Mutations in a minibinder against a bacterial DUF3870 domain-containing protein

Target, the DUF3870 domain-containing protein: MYAEHTCFVVGESKSPGNNAITKKYDSFFAGFVVDMKSHEIVDVECTAMLDITVYFVHSLFIGKKMTDGDSVEQAITNRYFGSSQKALIVAFKQAQLKYCDIMNI

Starting binder: SPSPEALADSYTPEQALDLIEQAAEGSAKVIFMGLDILEYLVAGERNHPGDPEYEAAVREGFAAFREAAKRLPPDKRPEFERRLAEIEQ

Computed backbone of the complex, before any changes:
């Protein structure tokens, strides 16, 4: 249950264009619930095969701010060694750009 | 913060350019934030010399931000153009 001053922003990392089939099912997604007053990430979920991956990624982001990309990217680079590491970085950056544009910050 | 070289291979040239074009259509602050992605794209080009996808994406990325600079407030434009020039070096 999320407060009224939160928003939901989704970032996507698309597969390279070399796939023979539509990329609709080859994308990686990360969803962020953001406190619009503090810009704090209060919840996150991403495309994952394992529940523990979702819980770990959640632990990397909670308490960080959508406006502070360096802290987030450093945490991913240093601590998340899943095959989706690069996809998570790209999806986060896309969500960050969307959020900051919406909020005009 | 991770260096541009450390993050360069996280983005394909297509992904980086798409994000640059998204940022270039945003507010002034978002346009400035997009310079980080341009740095990553330029670093990626250095890691893939002669790759036409990187060369095209870098050329198009600079073009997008040069056009975006025209929409920046006059007091912010010189700083943005200085940072563009630094990345190009």
């Amino acid at each position: 249950m999320y407060a009224e001053h939160t928003c939901f922003v989704v970032g996507e990392s698309k597969s390279p264009g070399n796939n023979a089939i539509t990329k609709k099912y080859d994308s990686f997604f990360a969803g962020f619930v953001v406190d619009m007053k503090s810009h704090e990430i209060v919840d996150v979920e991403c495309t994952a095969m394992l529940d523990i991956t979702v819980y770990f990624v959640h632990s990397l982001f909670i308490g960080k701010k959508m406006t502070d990309g360096d802290s987030v990217e450093q945490a991913i680079t240093n601590r998340y060694f899943g095959s989706s590491q690069k996809a998570l970085i790209v999806a986060f950056k896309q969500a960050q750009l969307k959020y900051c544009d919406i909020m005009n910050i | 913060s991770p260096s541009p070289e450390a993050l360069a291979d996280s983005y394909t040239p297509e992904q980086a350019l798409d994000l640059i074009e998204q940022a270039a259509e945003g507010s002034a602050k978002v346009i400035f934030m997009g310079l980080d992605i341009l740095e990553y794209l330029v670093a990626g080009e250095r890691n893939h010399p002669g790759d036409p996808e990187y060369e095209a994406a870098v050329r198009e990325g600079f073009a997008a931000f040069r056009e975006a600079a025209k929409r920046l407030p006059p007091d912010k434009r010189p700083e943005f153009e200085r940072r563009l020039a630094e990345i190009e070096q």

All structures and outcomes here were computed rather than measured, and real binding may differ.

1. Ser10Asn+Tyr40Lys. In binder helix 1, Ser10 rested against target Lys86 and Ile89, while Tyr40 in helix 3 only grazed target Glu73. If tested, this variant was expected to come out ahead of the starting binder. Asn10 hydrogen-bonded to target Glu73 and Thr77, and Lys40 formed salt bridges with target Asp70 and Glu73. Matching this acidic patch probably outweighed placing Lys40 near target Lys93 and losing binder Gln15's hydrogen bonds, though neither mutation could be credited alone. The variant became the parent.

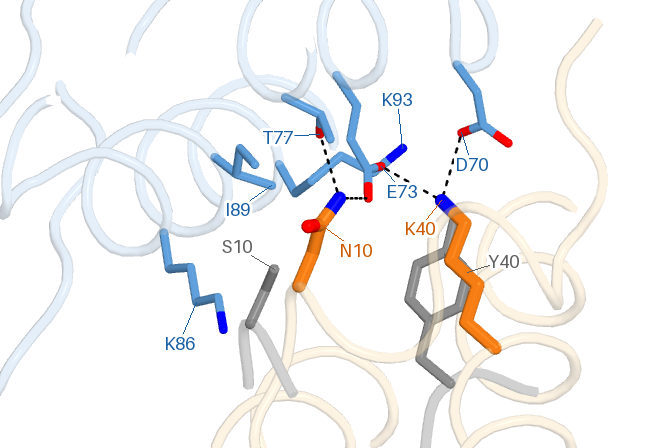
Ser10Asn+Tyr40Lys, with old side chains in gray, new ones in orange, and target Asp70, Glu73, Thr77, Lys86, Ile89 and Lys93 in blue. Each close-up shows one of several predicted models, with close polar atoms joined by dashes; only those that persist from model to model count as bonds in the text.

2. Lys29Arg. Lys29, in binder helix 3, lay against target Ile105. With this mutation, affinity for the target was predicted to increase. Arg29 touched the same residue, so the contacts did not explain the gain. The mutation was carried forward.

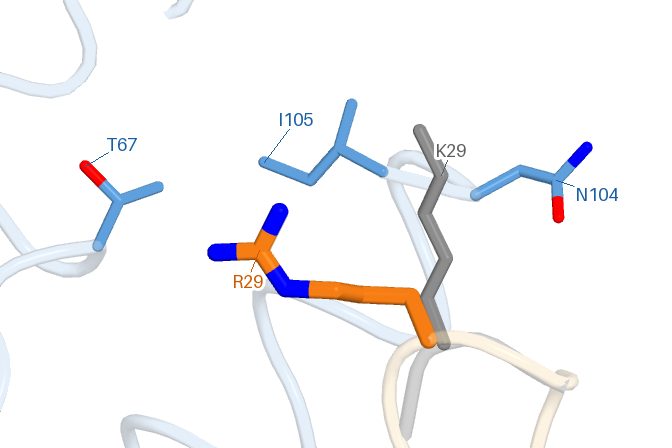
Lys29Arg with target Thr67, Asn104 and Ile105.

3. Tyr11Asn. The binder's loop residue Tyr11 hydrogen-bonded to target Glu73 and nestled against target Ile89, Val90 and Lys93. Next to the parent, the variant was predicted to bind far worse. It could not be placed reliably on the target. Asparagine was probably too short and polar to cover the nonpolar surface under the ring, and Tyr11 was kept.

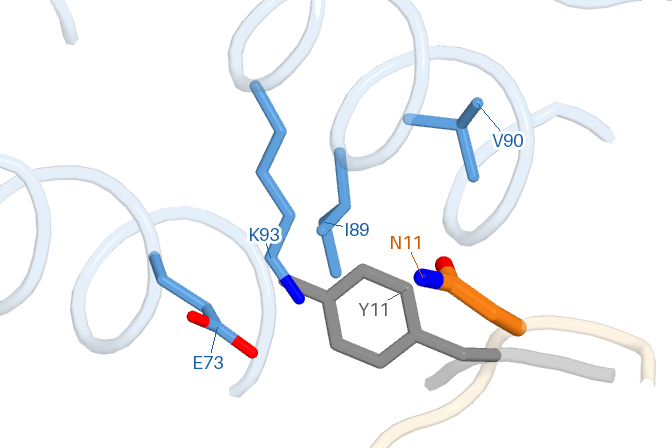
Tyr11Asn with target Glu73, Ile89, Val90 and Lys93.

4. Ala23Ile. Ala23, in binder helix 2, sat against target Leu97. With isoleucine there, the modelled binder held the target far less firmly. No dependable bound arrangement emerged, suggesting that the space beside target Leu97 was too tight for a large, branched side chain. The parent was unchanged.

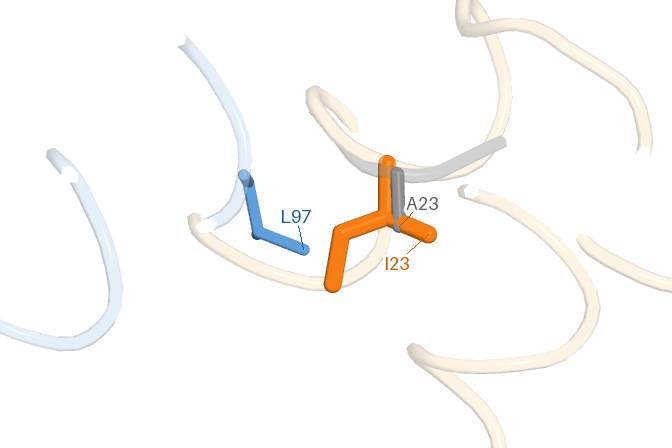
Ala23Ile laid onto the parent's pose, with target Leu97.

5. Ala23Val. A smaller branched residue replaced the same binder alanine beside target Leu97. If tested, the variant was expected to fall far behind the parent. Its position on the target was again uncertain. Even valine may have crowded the site, and branching at the beta carbon also suits a helix less well than alanine does. Ala23 stayed.

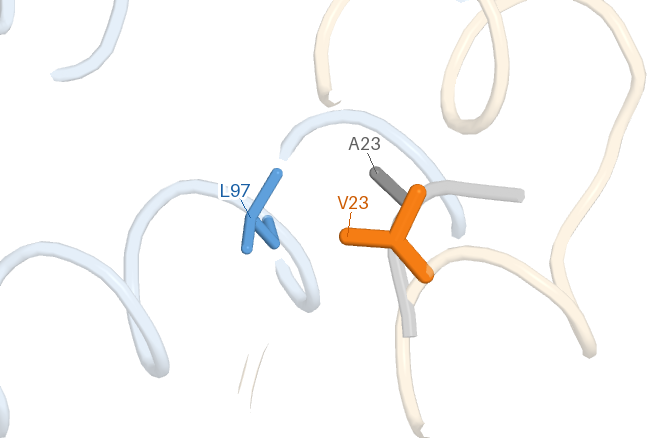
Ala23Val with target Leu97.

6. Met33Phe+Ile37Phe. In binder helix 3, Met33 lay across target Gln96, Leu97 and Cys100, and Ile37 brushed target Leu97. With both mutations, affinity was predicted to drop sharply. Phe33 no longer reached target Cys100, Phe37 leaned on target Lys93 and Leu97, and binder Gln22 lost its hydrogen bond to the backbone of target Gln94. Rigid rings may have followed the target helix less closely than the aliphatic chains had, but either mutation could have been responsible. Both were dropped.

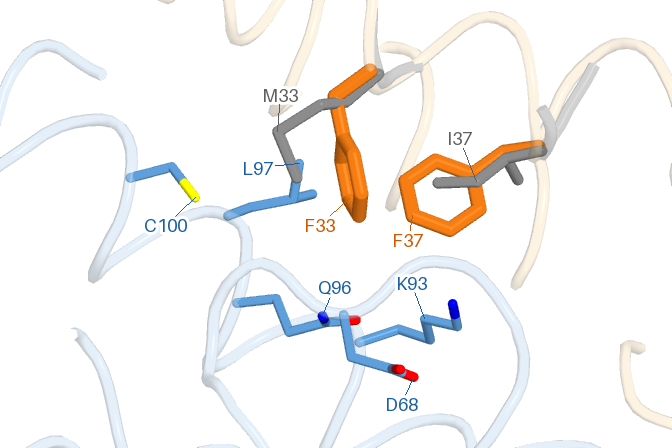
Met33Phe+Ile37Phe with target Asp68, Lys93, Gln96, Leu97 and Cys100.

7. Phe65Leu. Phe65, in binder helix 4, had no persistent contact with the target. Next to the parent, the variant was predicted to bind better. Leu65 also stayed out of the interface, but binder Ile37 now settled against target Leu97. The smaller side chain may have adjusted how the binder's helices fitted together. The mutation joined the parent.

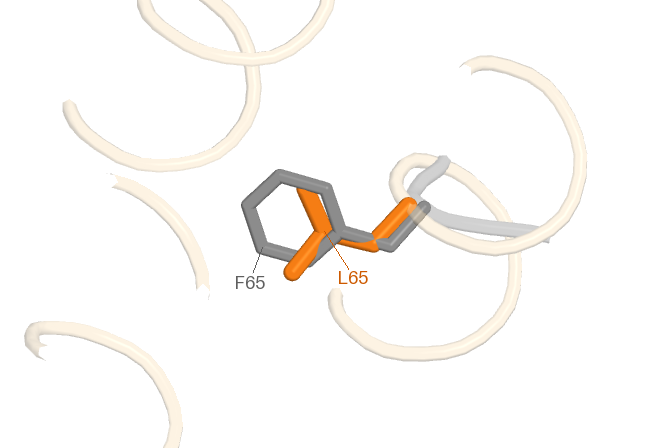
Phe65Leu, with no target residue near enough to be drawn.

8. Gln15Met+Met33Ala. Gln15, in binder helix 2, touched target Val90, and binder Met33 covered target Gln96, Leu97 and Cys100. With this pair, the binder was expected to hold the target much less firmly. Met15 reached target Lys86 as well as Val90, but Ala33 only skimmed target Leu97, and binder Ile37 came away from target Lys93 and Leu97. Lost packing along helix 3 seemed the likelier cause, although the mutations were not tried separately. Neither was kept.

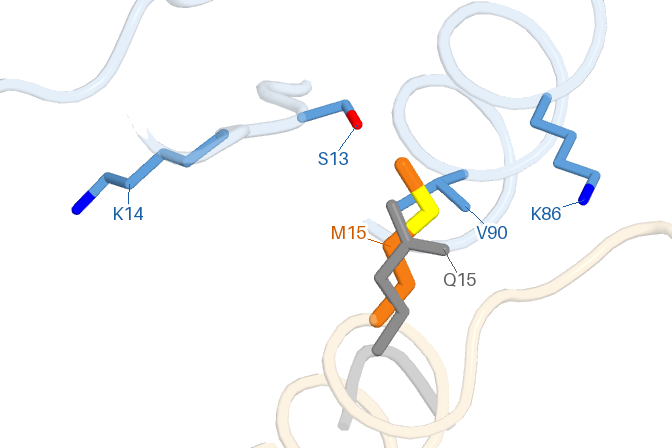
Gln15Met with target Ser13, Lys14, Lys86 and Val90.

9. Pro2Ser+Arg29Gln. Pro2, in the binder's N-terminal loop, rested on target Asp70 and Gln74, and binder Arg29 on target Ile105. If tested, the variant was expected to finish far behind the parent. Ser2 made only glancing contact with the proline's partners, while Gln29 still met target Ile105. A looser N-terminus, the loss of positive charge near the target's C-terminus, or both could have accounted for the drop. The parent was retained.

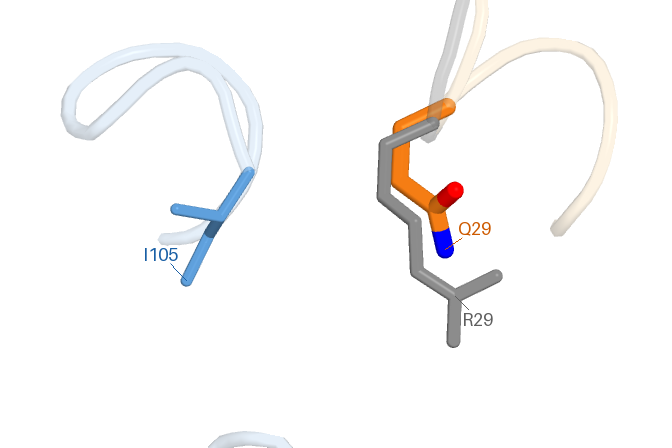
Arg29Gln with target Ile105.

10. Pro2Asn. Here the binder proline beside target Asp70 and Gln74 was changed alone. With this mutation, predicted affinity stayed about the same. Asn2 gave up target Asp70 but hydrogen-bonded to target Gln74, as did the backbone of binder Ser1. These polar contacts may have made up for the proline's packing. The parent kept Pro2.

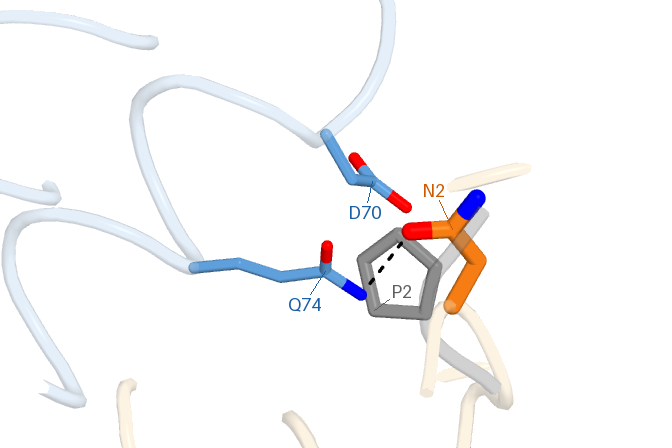
Pro2Asn with target Asp70 and Gln74.

11. Gln22Tyr+Ser27Arg. Gln22, in binder helix 2, hydrogen-bonded to the backbone of target Gln94 and touched target Leu97. Ser27, in the following loop, bonded through its own backbone to target Asp101. Next to the parent, the variant was predicted to bind about equally well. Tyr22 lost the hydrogen bond and lay against target Leu97 and Lys98. Arg27 kept the backbone bond, added a salt bridge and further hydrogen bonding to target Asp101, and touched target Asn104, while binder Ile37 left target Leu97. Gains and losses may have cancelled, and neither mutation was adopted.

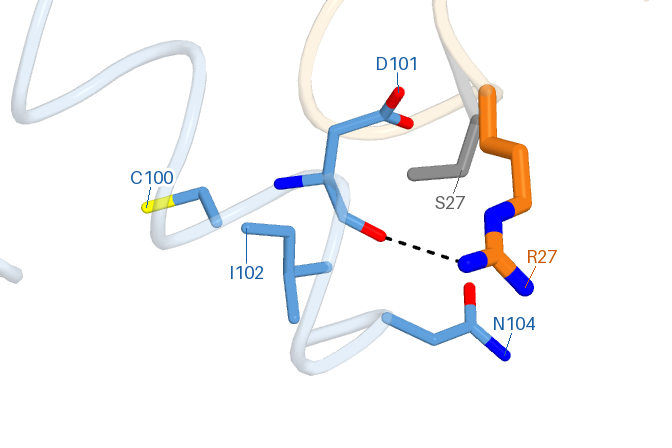
Ser27Arg with target Cys100, Asp101, Ile102 and Asn104.

12. Tyr11Arg. Binder Tyr11 hydrogen-bonded to target Glu73 and covered target Ile89 and Val90. With arginine there, the modelled binder held the target far less firmly. Arg11 formed a salt bridge with target Glu73, but lost the nonpolar contacts and brought its charge close to target Lys93. The ion pair apparently could not offset that repulsion and the missing ring. The mutation was discarded.

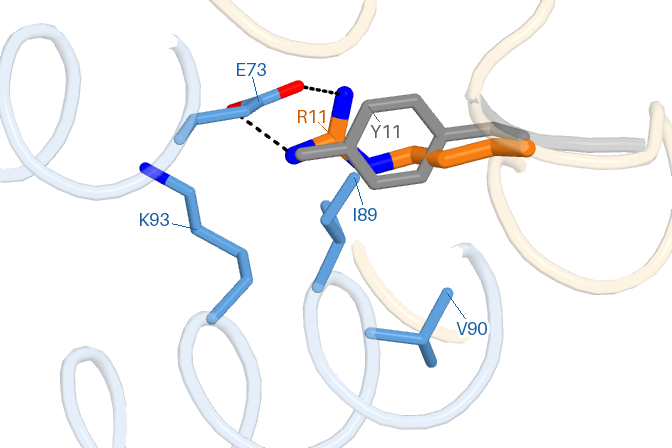
Tyr11Arg with target Glu73, Ile89, Val90 and Lys93.

13. Tyr11Phe. This removed only the hydroxyl from binder Tyr11, the hydrogen-bond partner of target Glu73. If tested, the variant was expected to come out behind the parent. Phe11 fitted against target Glu73, Ile89, Val90 and Lys93 without the hydrogen bond. The loss was milder than with asparagine or arginine, suggesting that both ring and hydroxyl contributed. Tyrosine stayed.

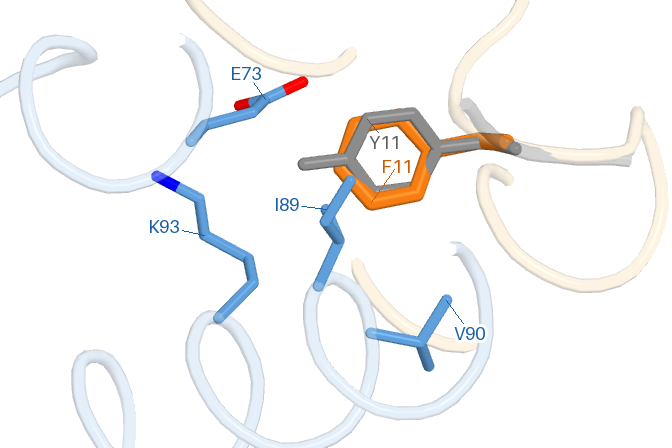
Tyr11Phe with target Glu73, Ile89, Val90 and Lys93.

14. Ala23Ser. A hydroxyl was added to the binder alanine that faced target Leu97. With this mutation, affinity was predicted to stay roughly level. Ser23 preserved that contact, although binder Gln22 lost its bond to the backbone of target Gln94. Given the results for valine and isoleucine, small size seemed to matter more here than hydrophobicity. The parent kept Ala23.

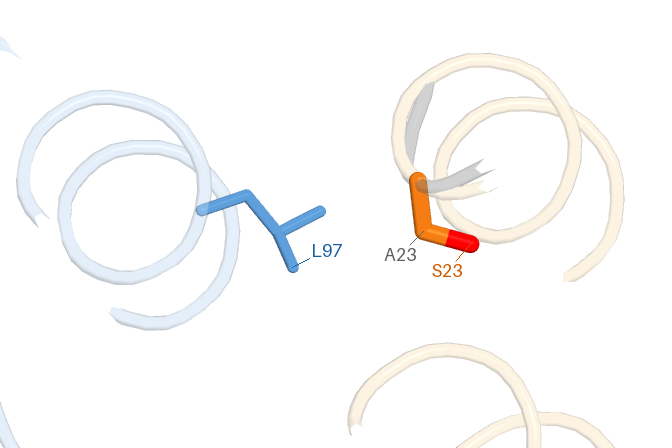
Ala23Ser with target Leu97.

15. Gln22Ile+Gly26Ala. Binder Gln22 bonded to the backbone of target Gln94 and touched target Leu97, while the binder's loop residue Gly26 grazed target Asp101. Next to the parent, the variant was predicted to bind worse. Ile22 sat against target Gln94 and Leu97 without a hydrogen bond, and Ala26 pressed on target Asp101. Other variants had lost that bond with little effect, so beta branching in the helix or reduced loop flexibility may have mattered more. Neither mutation was carried forward.

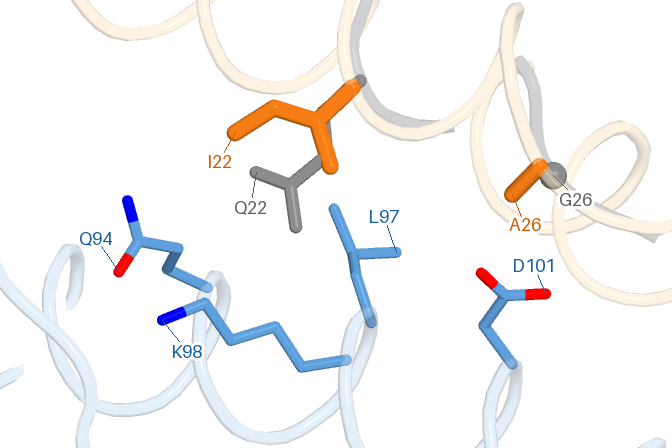
Gln22Ile+Gly26Ala with target Gln94, Leu97, Lys98 and Asp101.

16. Ser27Leu. The backbone of binder Ser27 hydrogen-bonded to target Asp101. With leucine there, the binder was expected to hold the target much less firmly. It docked differently, with Leu27 against target Phe29 and Thr47. Arginine had been tolerated here alongside Gln22Tyr, so the trouble was probably a nonpolar side chain in a polar setting rather than size. Ser27 was retained.

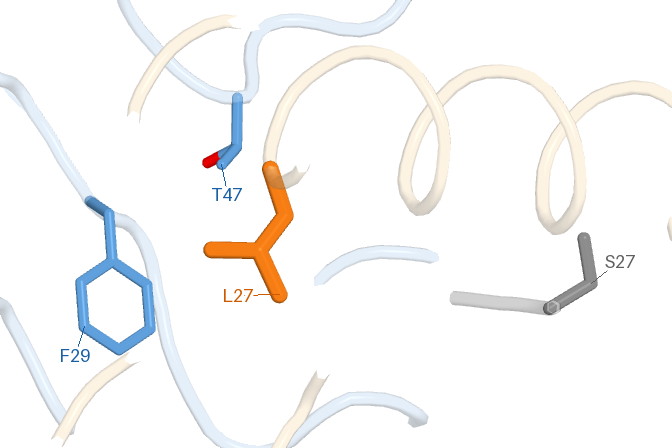
Ser27Leu with target Phe29 and Thr47, the parent laid onto the variant's pose.

17. Leu19His. Leu19, in binder helix 2, was tucked against target Lys93, Gln94 and Leu97. If tested, the variant was expected to trail far behind the parent. No reliable complex was obtained. A flat, polar imidazole was probably a poor match for target Leu97 and the aliphatic stems of its neighbors. Leu19 stayed.

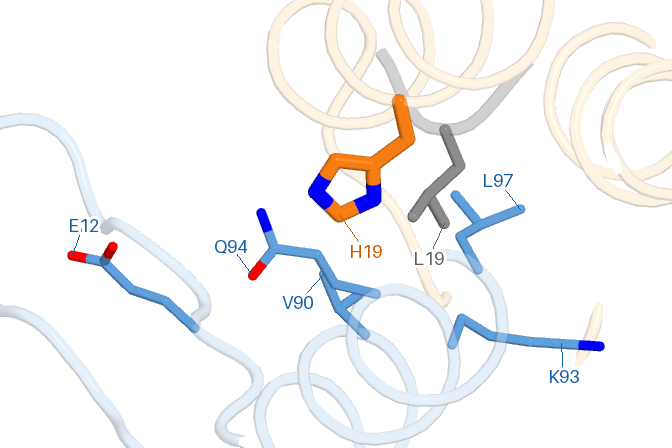
Leu19His with target Glu12, Val90, Lys93, Gln94 and Leu97.

18. Glu25Pro. Glu25, in the loop between binder helices 2 and 3, made no lasting target contact. With this mutation, affinity was predicted to increase. Pro25 made none either, but binder Arg29 gained a hydrogen bond to the backbone of target Ile105, and binder Gln22 switched its bond from the backbone to the side chain of target Gln94. Binder Gln22 and Ile37 both came off target Leu97. Proline may have stiffened the loop, and removing a negative charge from a loop near target Asp101 may also have helped. The mutation was kept.

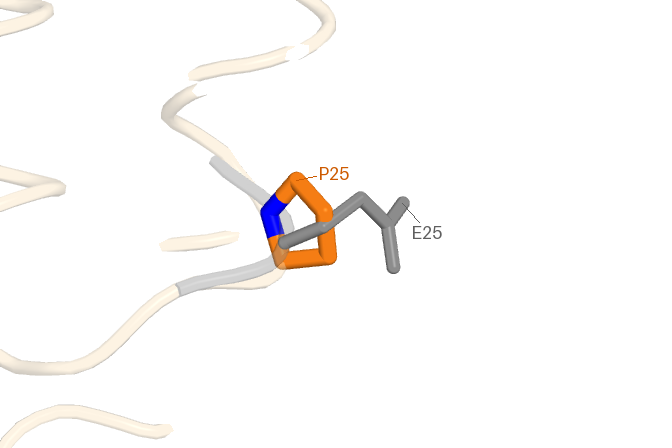
Glu25Pro, with no target residue near enough to be drawn.

The best design carried Ser10Asn+Glu25Pro+Lys29Arg+Tyr40Lys+Phe65Leu. Its interface was modelled with confidence, and it was predicted to bind far better than the starting binder.

Final binder: SPSPEALADNYTPEQALDLIEQAAPGSARVIFMGLDILEKLVAGERNHPGDPEYEAAVREGFAALREAAKRLPPDKRPEFERRLAEIEQ

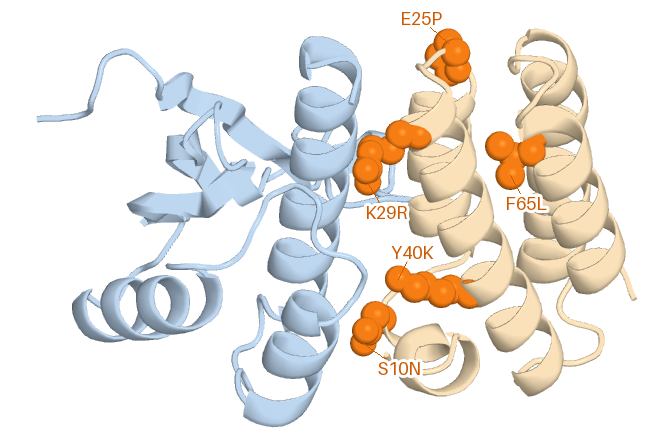
The final complex, with the target in pale blue, the binder in pale orange and the side chains that differ from the start as orange spheres.

The predictions favored a close aliphatic fit around target Leu97: leucine at binder position 19, a small residue such as alanine or serine at 23, and probably methionine at 33, which was changed only in pairs. At binder position 11 they favored tyrosine, whose ring covered target Ile89 and Val90 while it hydrogen-bonded to target Glu73.

Around this core they favored polar partners: binder Asn10 and Lys40 together against target Asp70, Glu73 and Thr77, a polar residue at binder position 27 beside target Asp101, and binder Arg29 at target Ile105. Binder Pro25 and Leu65 appeared to help indirectly. The changes to avoid in the binder, according to the predictions, were loss of the ring or hydroxyl at 11, histidine at 19, branched side chains at 23, leucine at 27, and phenylalanines at 33 and 37 together.